The binder covers a patch of its target made of one helix, the loop that follows it, and a neighboring strand and loop, where aromatic rings and prolines lie among charged and polar side chains. The target is a ubiquitin-like domain-containing protein from Ceratobasidiaceae, possibly just one domain of it.

Target sequence: MGSSGSKGTAPFQVRIRRATAADLWVQVTSRTTILEIKRKIFEDGAIPPNSQRLTWGGKVLDDDDATLESYGITTEVDVYVEFI

Starting minibinder, 93 residues: SEEELVKFLMEVYKMSEDEARWAVSVGVKRGGEKGLYKFIYKILSVSVKHQAGLLGIDLSDEELKKAAREAMKKNPKAPLYHGFFEILDKLNQ

All structures here are predictions, and effects on binding are computed from their interfaces, not measured. Each round mutates the template, meaning the best design so far.

## Round 1: position 39

What does F to N at position 39 do? The variant underperforms in silico and is dropped. Binder F39, in helix 3, rests against target F42, whereas the asparagine variant cannot be placed reliably on the target. A small polar amide is probably a poor substitute for ring-to-ring packing.

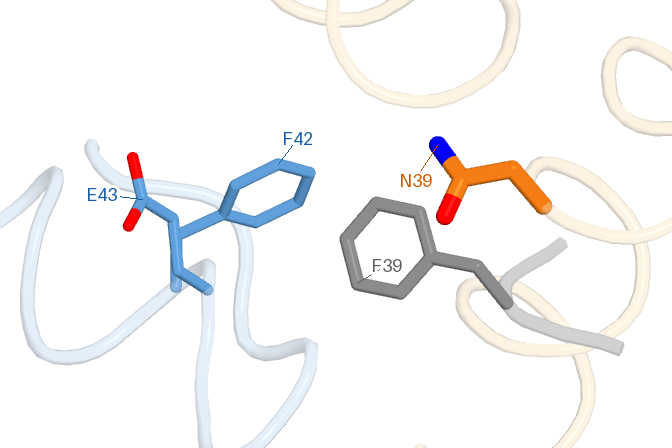
F to N at position 39, with the old side chain gray, the new one orange, and target F42 and E43 blue. Each close-up shows one of several predicted models, with close polar atoms joined by dashes; the text goes by what most predictions agree on, which may be fewer bonds.

## Round 2: position 43

How does I to V at position 43 fare? The modelled interface improves, making this the template. In helix 3, valine keeps isoleucine's contact with target F42 and adds target A46, although binder M15 leaves F42. Removing a methyl group may let the helix settle closer.

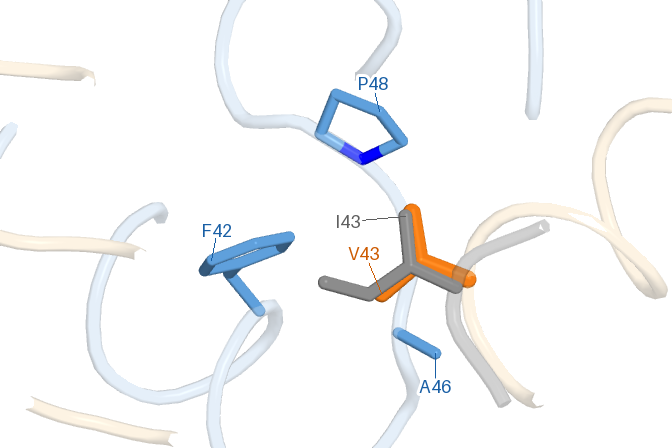
I to V at position 43, beside target F42, A46 and P48.

## Round 3: positions 22 and 53

What follows from W to F at position 22 with G to R at position 53? The pair is disfavored by the calculation and set aside. The smaller ring in helix 2 keeps target R39 and F42 but loses E43, while the arginine in helix 3 hydrogen-bonds to target T20. Binder E19 gains a hydrogen bond to target N50, but binder Y13 loses target P48 and N50, and binder H50 its bond to the target F83 backbone. These losses may outweigh the gains.

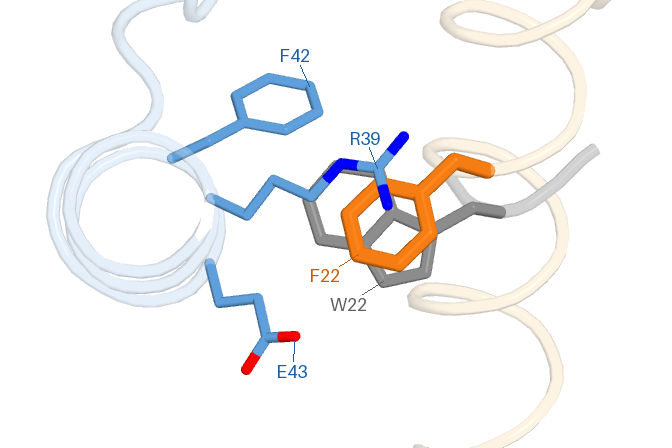
W to F at position 22, with target R39, F42 and E43.

## Round 4: positions 5 and 22

What about L to P at position 5 with W to F at position 22? This combination outperforms the template in silico and replaces it. Position 5, in helix 1, has no steady target contact either way, and binder F22 again lies against target R39 and F42. Binder M15 gains target P48, and binder E19 gains target P49 and the N50 backbone, while binder Y13 loses its bond to N50. Proline may shift helix 1, but neither mutation can be credited alone.

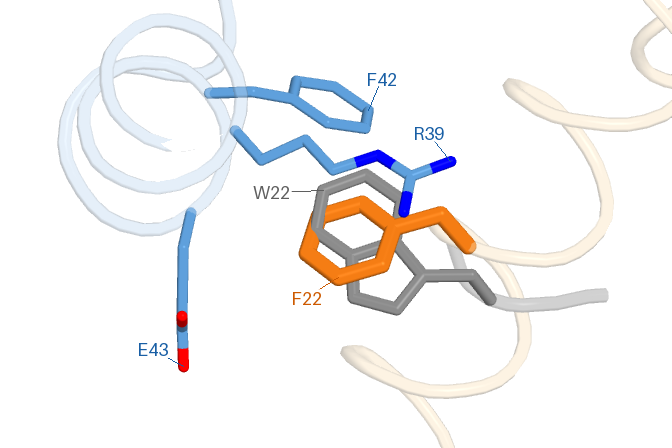
W to F at position 22, facing target R39, F42 and E43.

## Round 5: position 46

What happens with V to S at position 46? The modelled interface deteriorates sharply, so valine stays. Binder V46, in helix 3, leans on target F83. Serine instead hydrogen-bonds to the target A46 backbone, and binder L55 leaves target T20 and F83. The polar bond apparently cannot replace the nonpolar packing.

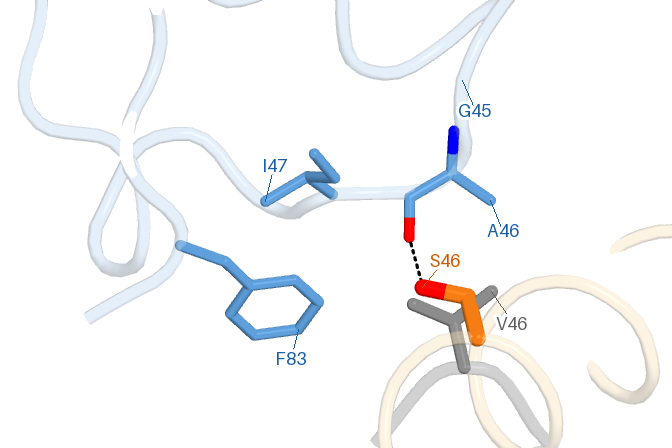
V to S at position 46, near target A46 and F83.

## Round 6: position 42

Does K to R at position 42 matter? The variant is predicted to bind more weakly, and lysine remains. From helix 3, both side chains touch target A46 and hydrogen-bond to the target D44 backbone. Binder L55, however, loses target T20 and F83, perhaps because the bulkier arginine nudges the helix.

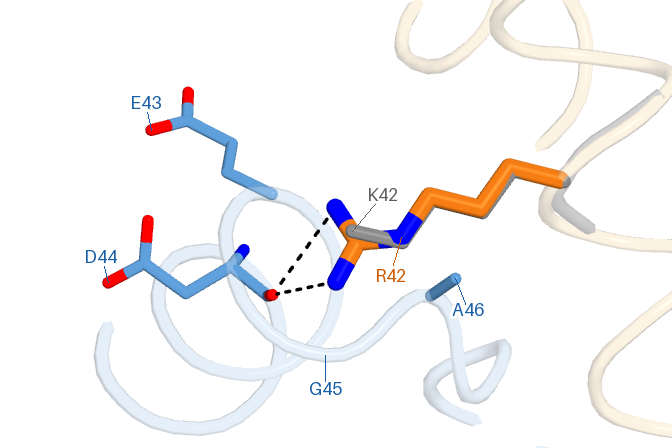
K to R at position 42, alongside target D44 and A46.

## Round 7: position 22

What is the effect of F to D at position 22? It is predicted to be very damaging and is not kept. Aspartate still touches target R39 but gives up target F42, and binder L55 again loses its partners. A charge that complements arginine seems to be worth less here than an aromatic surface.

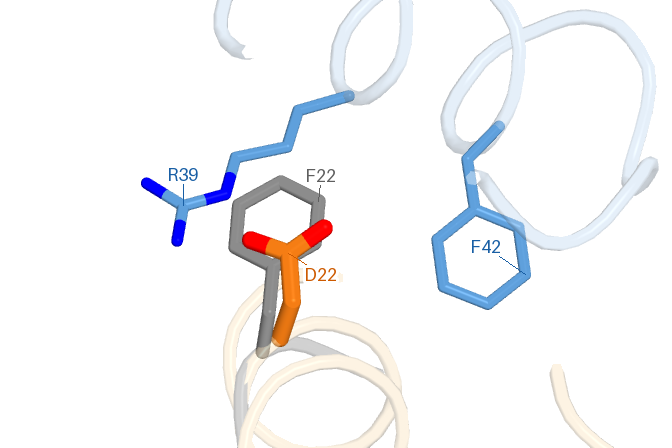
F to D at position 22, with target R39 and F42.

## Round 8: positions 39 and 47

How do F to S at position 39 and S to L at position 47 perform together? They are strongly disfavored by the calculation, and the template stands. Beforehand, binder F39 meets target F42 and binder S47 grazes target F83; afterward, no dependable complex emerges. Losing the ring is a likely cause, given round 1, though leucine may contribute.

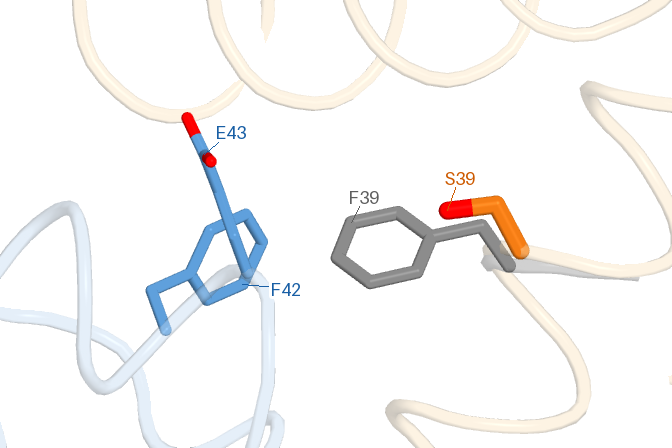
F to S at position 39, beside target F42 and E43.

## Round 9: position 9

What comes of L to Y at position 9? It is predicted to be advantageous and enters the template. Leucine in helix 1 makes no steady target contact, and tyrosine only brushes target F42. The benefit may be indirect: binder V26 gains target F42, binder F22 gains target E43, and binder Y13 regains its backbone bond to target N50, although binder E19 loses its bonds there.

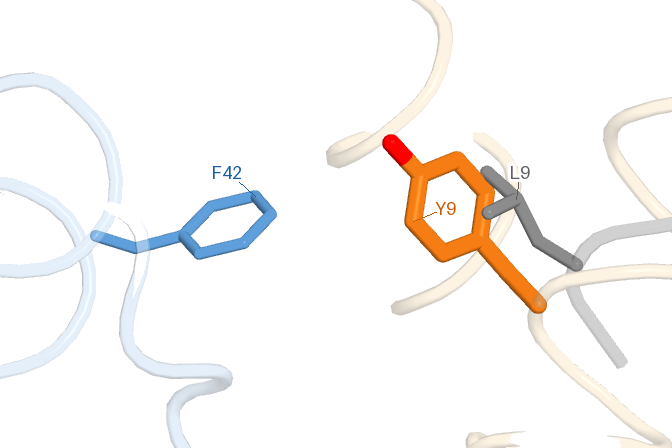
L to Y at position 9, near target F42.

## Round 10: position 18

How does D to W at position 18 compare? It underperforms in silico, leaving the template unchanged. Aspartate in helix 2 just reaches target R39, while tryptophan finds no steady partner. The contacts explain little, though a loose charge attraction may be lost.

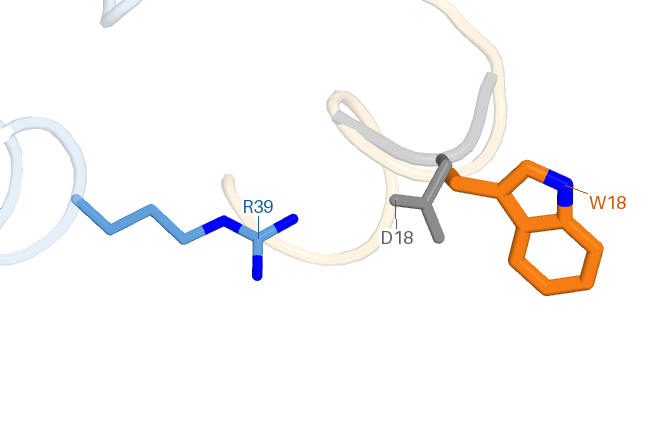
D to W at position 18, with target R39.

## Round 11: position 46

What does V to I at position 46 bring? The modelled interface deteriorates, and valine is retained. Both residues touch target A46 and F83, and binder Y9 even gains packing against target F42, so the contacts do not explain the result. The extra methyl group may fit less comfortably.

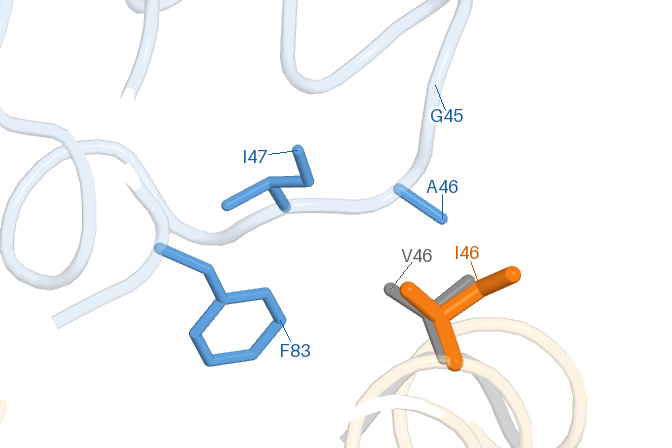
V to I at position 46, beside target A46 and F83.

## Round 12: position 9

And Y to R at position 9? The variant is predicted to bind far more weakly and is discarded. Tyrosine hardly reaches target F42, yet with arginine the binder's placement becomes uncertain. A charge here may disturb packing among the binder's own helices.

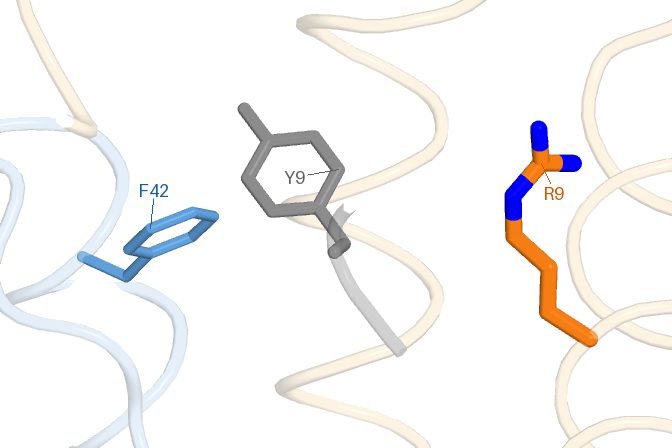
Y to R at position 9, near target F42, with the variant overlaid on the earlier design's pose.

## Round 13: positions 26 and 43

What results from V to M at position 26 with V to W at position 43? The calculation strongly disfavors the pair, so both valines stay. Binder V26 sits against target F42 and E43, and binder V43 against target F42, A46 and P48. The larger residues yield no reliable complex, suggesting crowding at one or both sites.

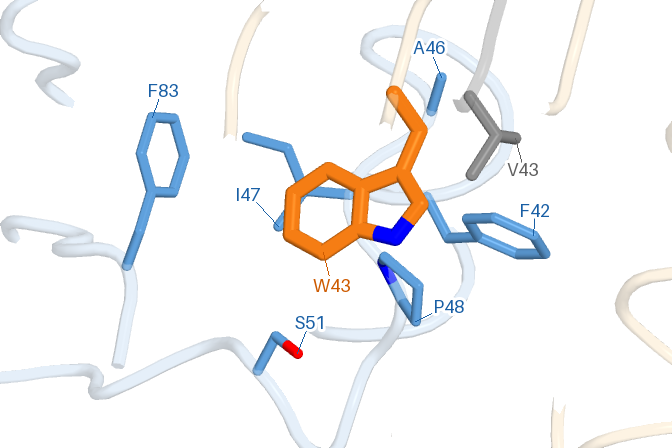
V to W at position 43, among target F42, A46, P48 and F83.

## Round 14: positions 22 and 46

How does the design respond to F to H at position 22 and V to N at position 46? It underperforms badly in silico, and neither mutation is kept. Binder F22 covers target R39, F42 and E43, and binder V46 covers target A46 and F83. With both more polar, the binding arrangement is unresolved, plausibly because nonpolar packing suffers at both patches.

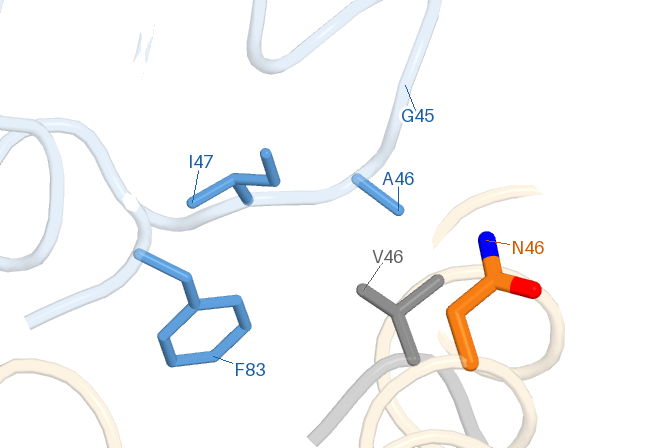
V to N at position 46, near target A46 and F83, with the variant overlaid on the earlier design's pose.

## Round 15: positions 9 and 53

Where do Y to V at position 9 and G to R at position 53 lead? The variant is predicted to bind more tightly and becomes the template. Valine gives up the faint contact with target F42, while arginine reaches target T20, which glycine does not. Binder E19 recovers target P49 and its hydrogen bonds to N50, as binder Y13 loses target P48 and N50 and binder M15 loses P48. The added reach may help, but round 3 includes the same arginine, so its value is not established alone.

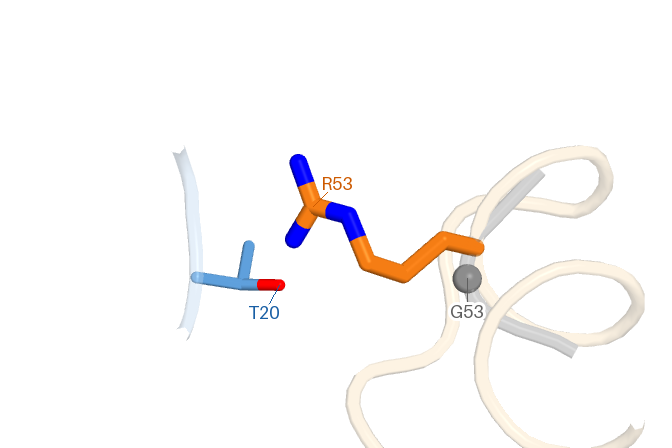
G to R at position 53, with target T20.

## Round 16: positions 39 and 47

What do F to D at position 39 and S to Y at position 47 do? Together they are predicted to be highly damaging and are dropped. Binder F39 lies against target F42 and E43, with binder S47 at the edge of target F83; the variant has no trustworthy placement. Aspartate may repel target E43 as well as removing the ring, and tyrosine may add crowding.

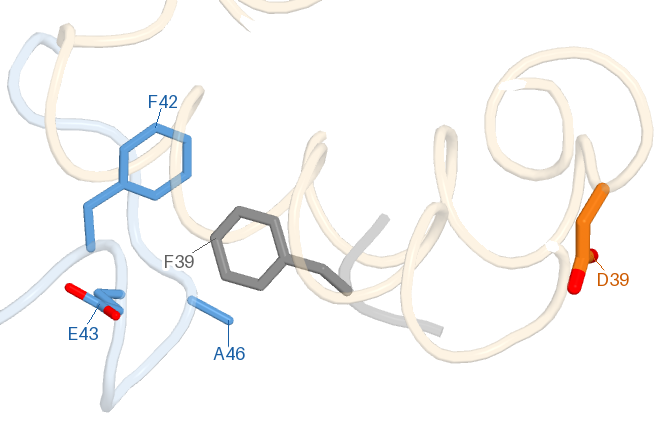
F to D at position 39, near target F42, E43 and A46, with the variant overlaid on the earlier design's pose.

## Round 17: positions 16 and 19

How about S to Y at position 16 with E to Y at position 19? The variant is heavily disfavored by the calculation, and the template holds. Binder S16, in a loop, skims target N50, while binder E19, in helix 2, lies along target P48 and P49 and hydrogen-bonds to N50. With the tyrosines, no convincing complex forms in the model, possibly because bulky rings disrupt this polar fit.

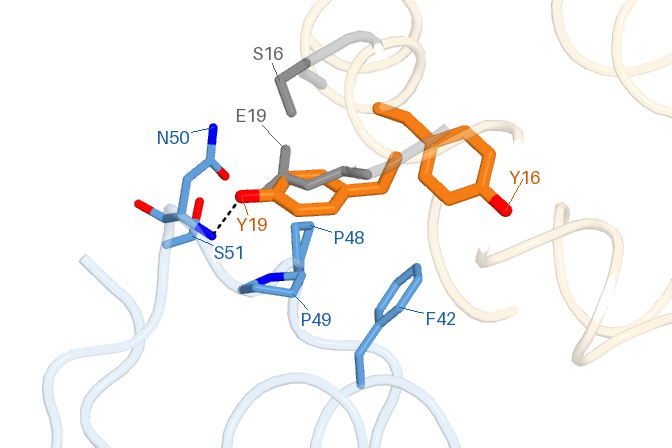
S to Y at position 16 and E to Y at position 19, beside target P48, P49 and N50.

## Round 18: position 15

What changes with M to E at position 15? The modelled interface deteriorates greatly, so methionine stays. This loop residue trades target F42 for N50, and binder E19 loses target P49. New packing by binder V43 and V46 does not compensate, suggesting that position 15 suits a nonpolar chain better than a charge.

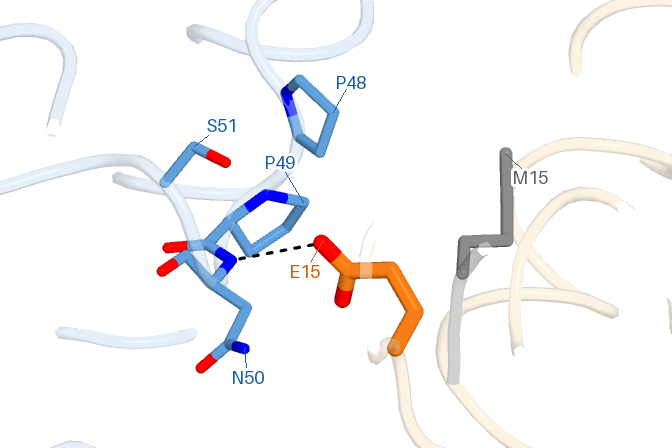
M to E at position 15, near target P48, P49 and N50, with the old binder overlaid on the new pose.

## What the predictions favor

The best design is the round 15 template, which far outperforms the start in silico and has a confidently predicted interface. It carries L to P at position 5, L to V at position 9, W to F at position 22, I to V at position 43 and G to R at position 53.

Final sequence: SEEEPVKFVMEVYKMSEDEARFAVSVGVKRGGEKGLYKFIYKVLSVSVKHQARLLGIDLSDEELKKAAREAMKKNPKAPLYHGFFEILDKLNQ

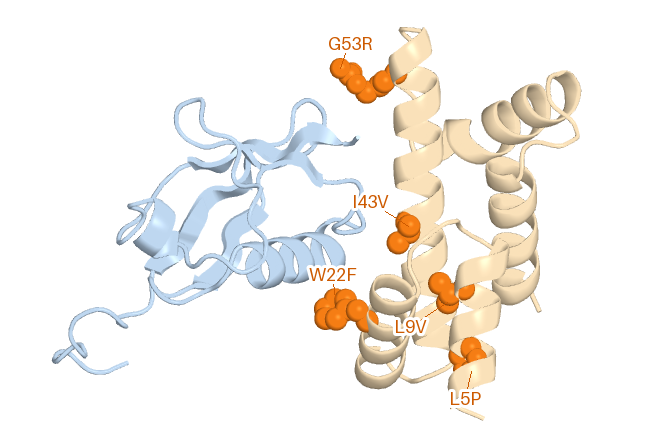
The final complex, with the target pale blue, the binder pale orange and side chains that differ from the start as orange spheres.

The predictions favor a nonpolar cradle around target F42, built from aromatic rings at binder positions 22 and 39, methionine at 15 and alanine at 23. They prefer compact valines at binder positions 43 and 46, the first against target A46 and P48, the second against target F83. Around this core, the best model pairs binder E19 with target N50, binder K29 and R30 with target E43, binder H50 with target F83 and binder R53 with target T20, though none of these is tested alone.

The calculations argue against polar or charged replacements at binder positions 15, 22, 39 and 46, arginine at 9 or 42, tryptophan at 18, and extra bulk at 43 and 46.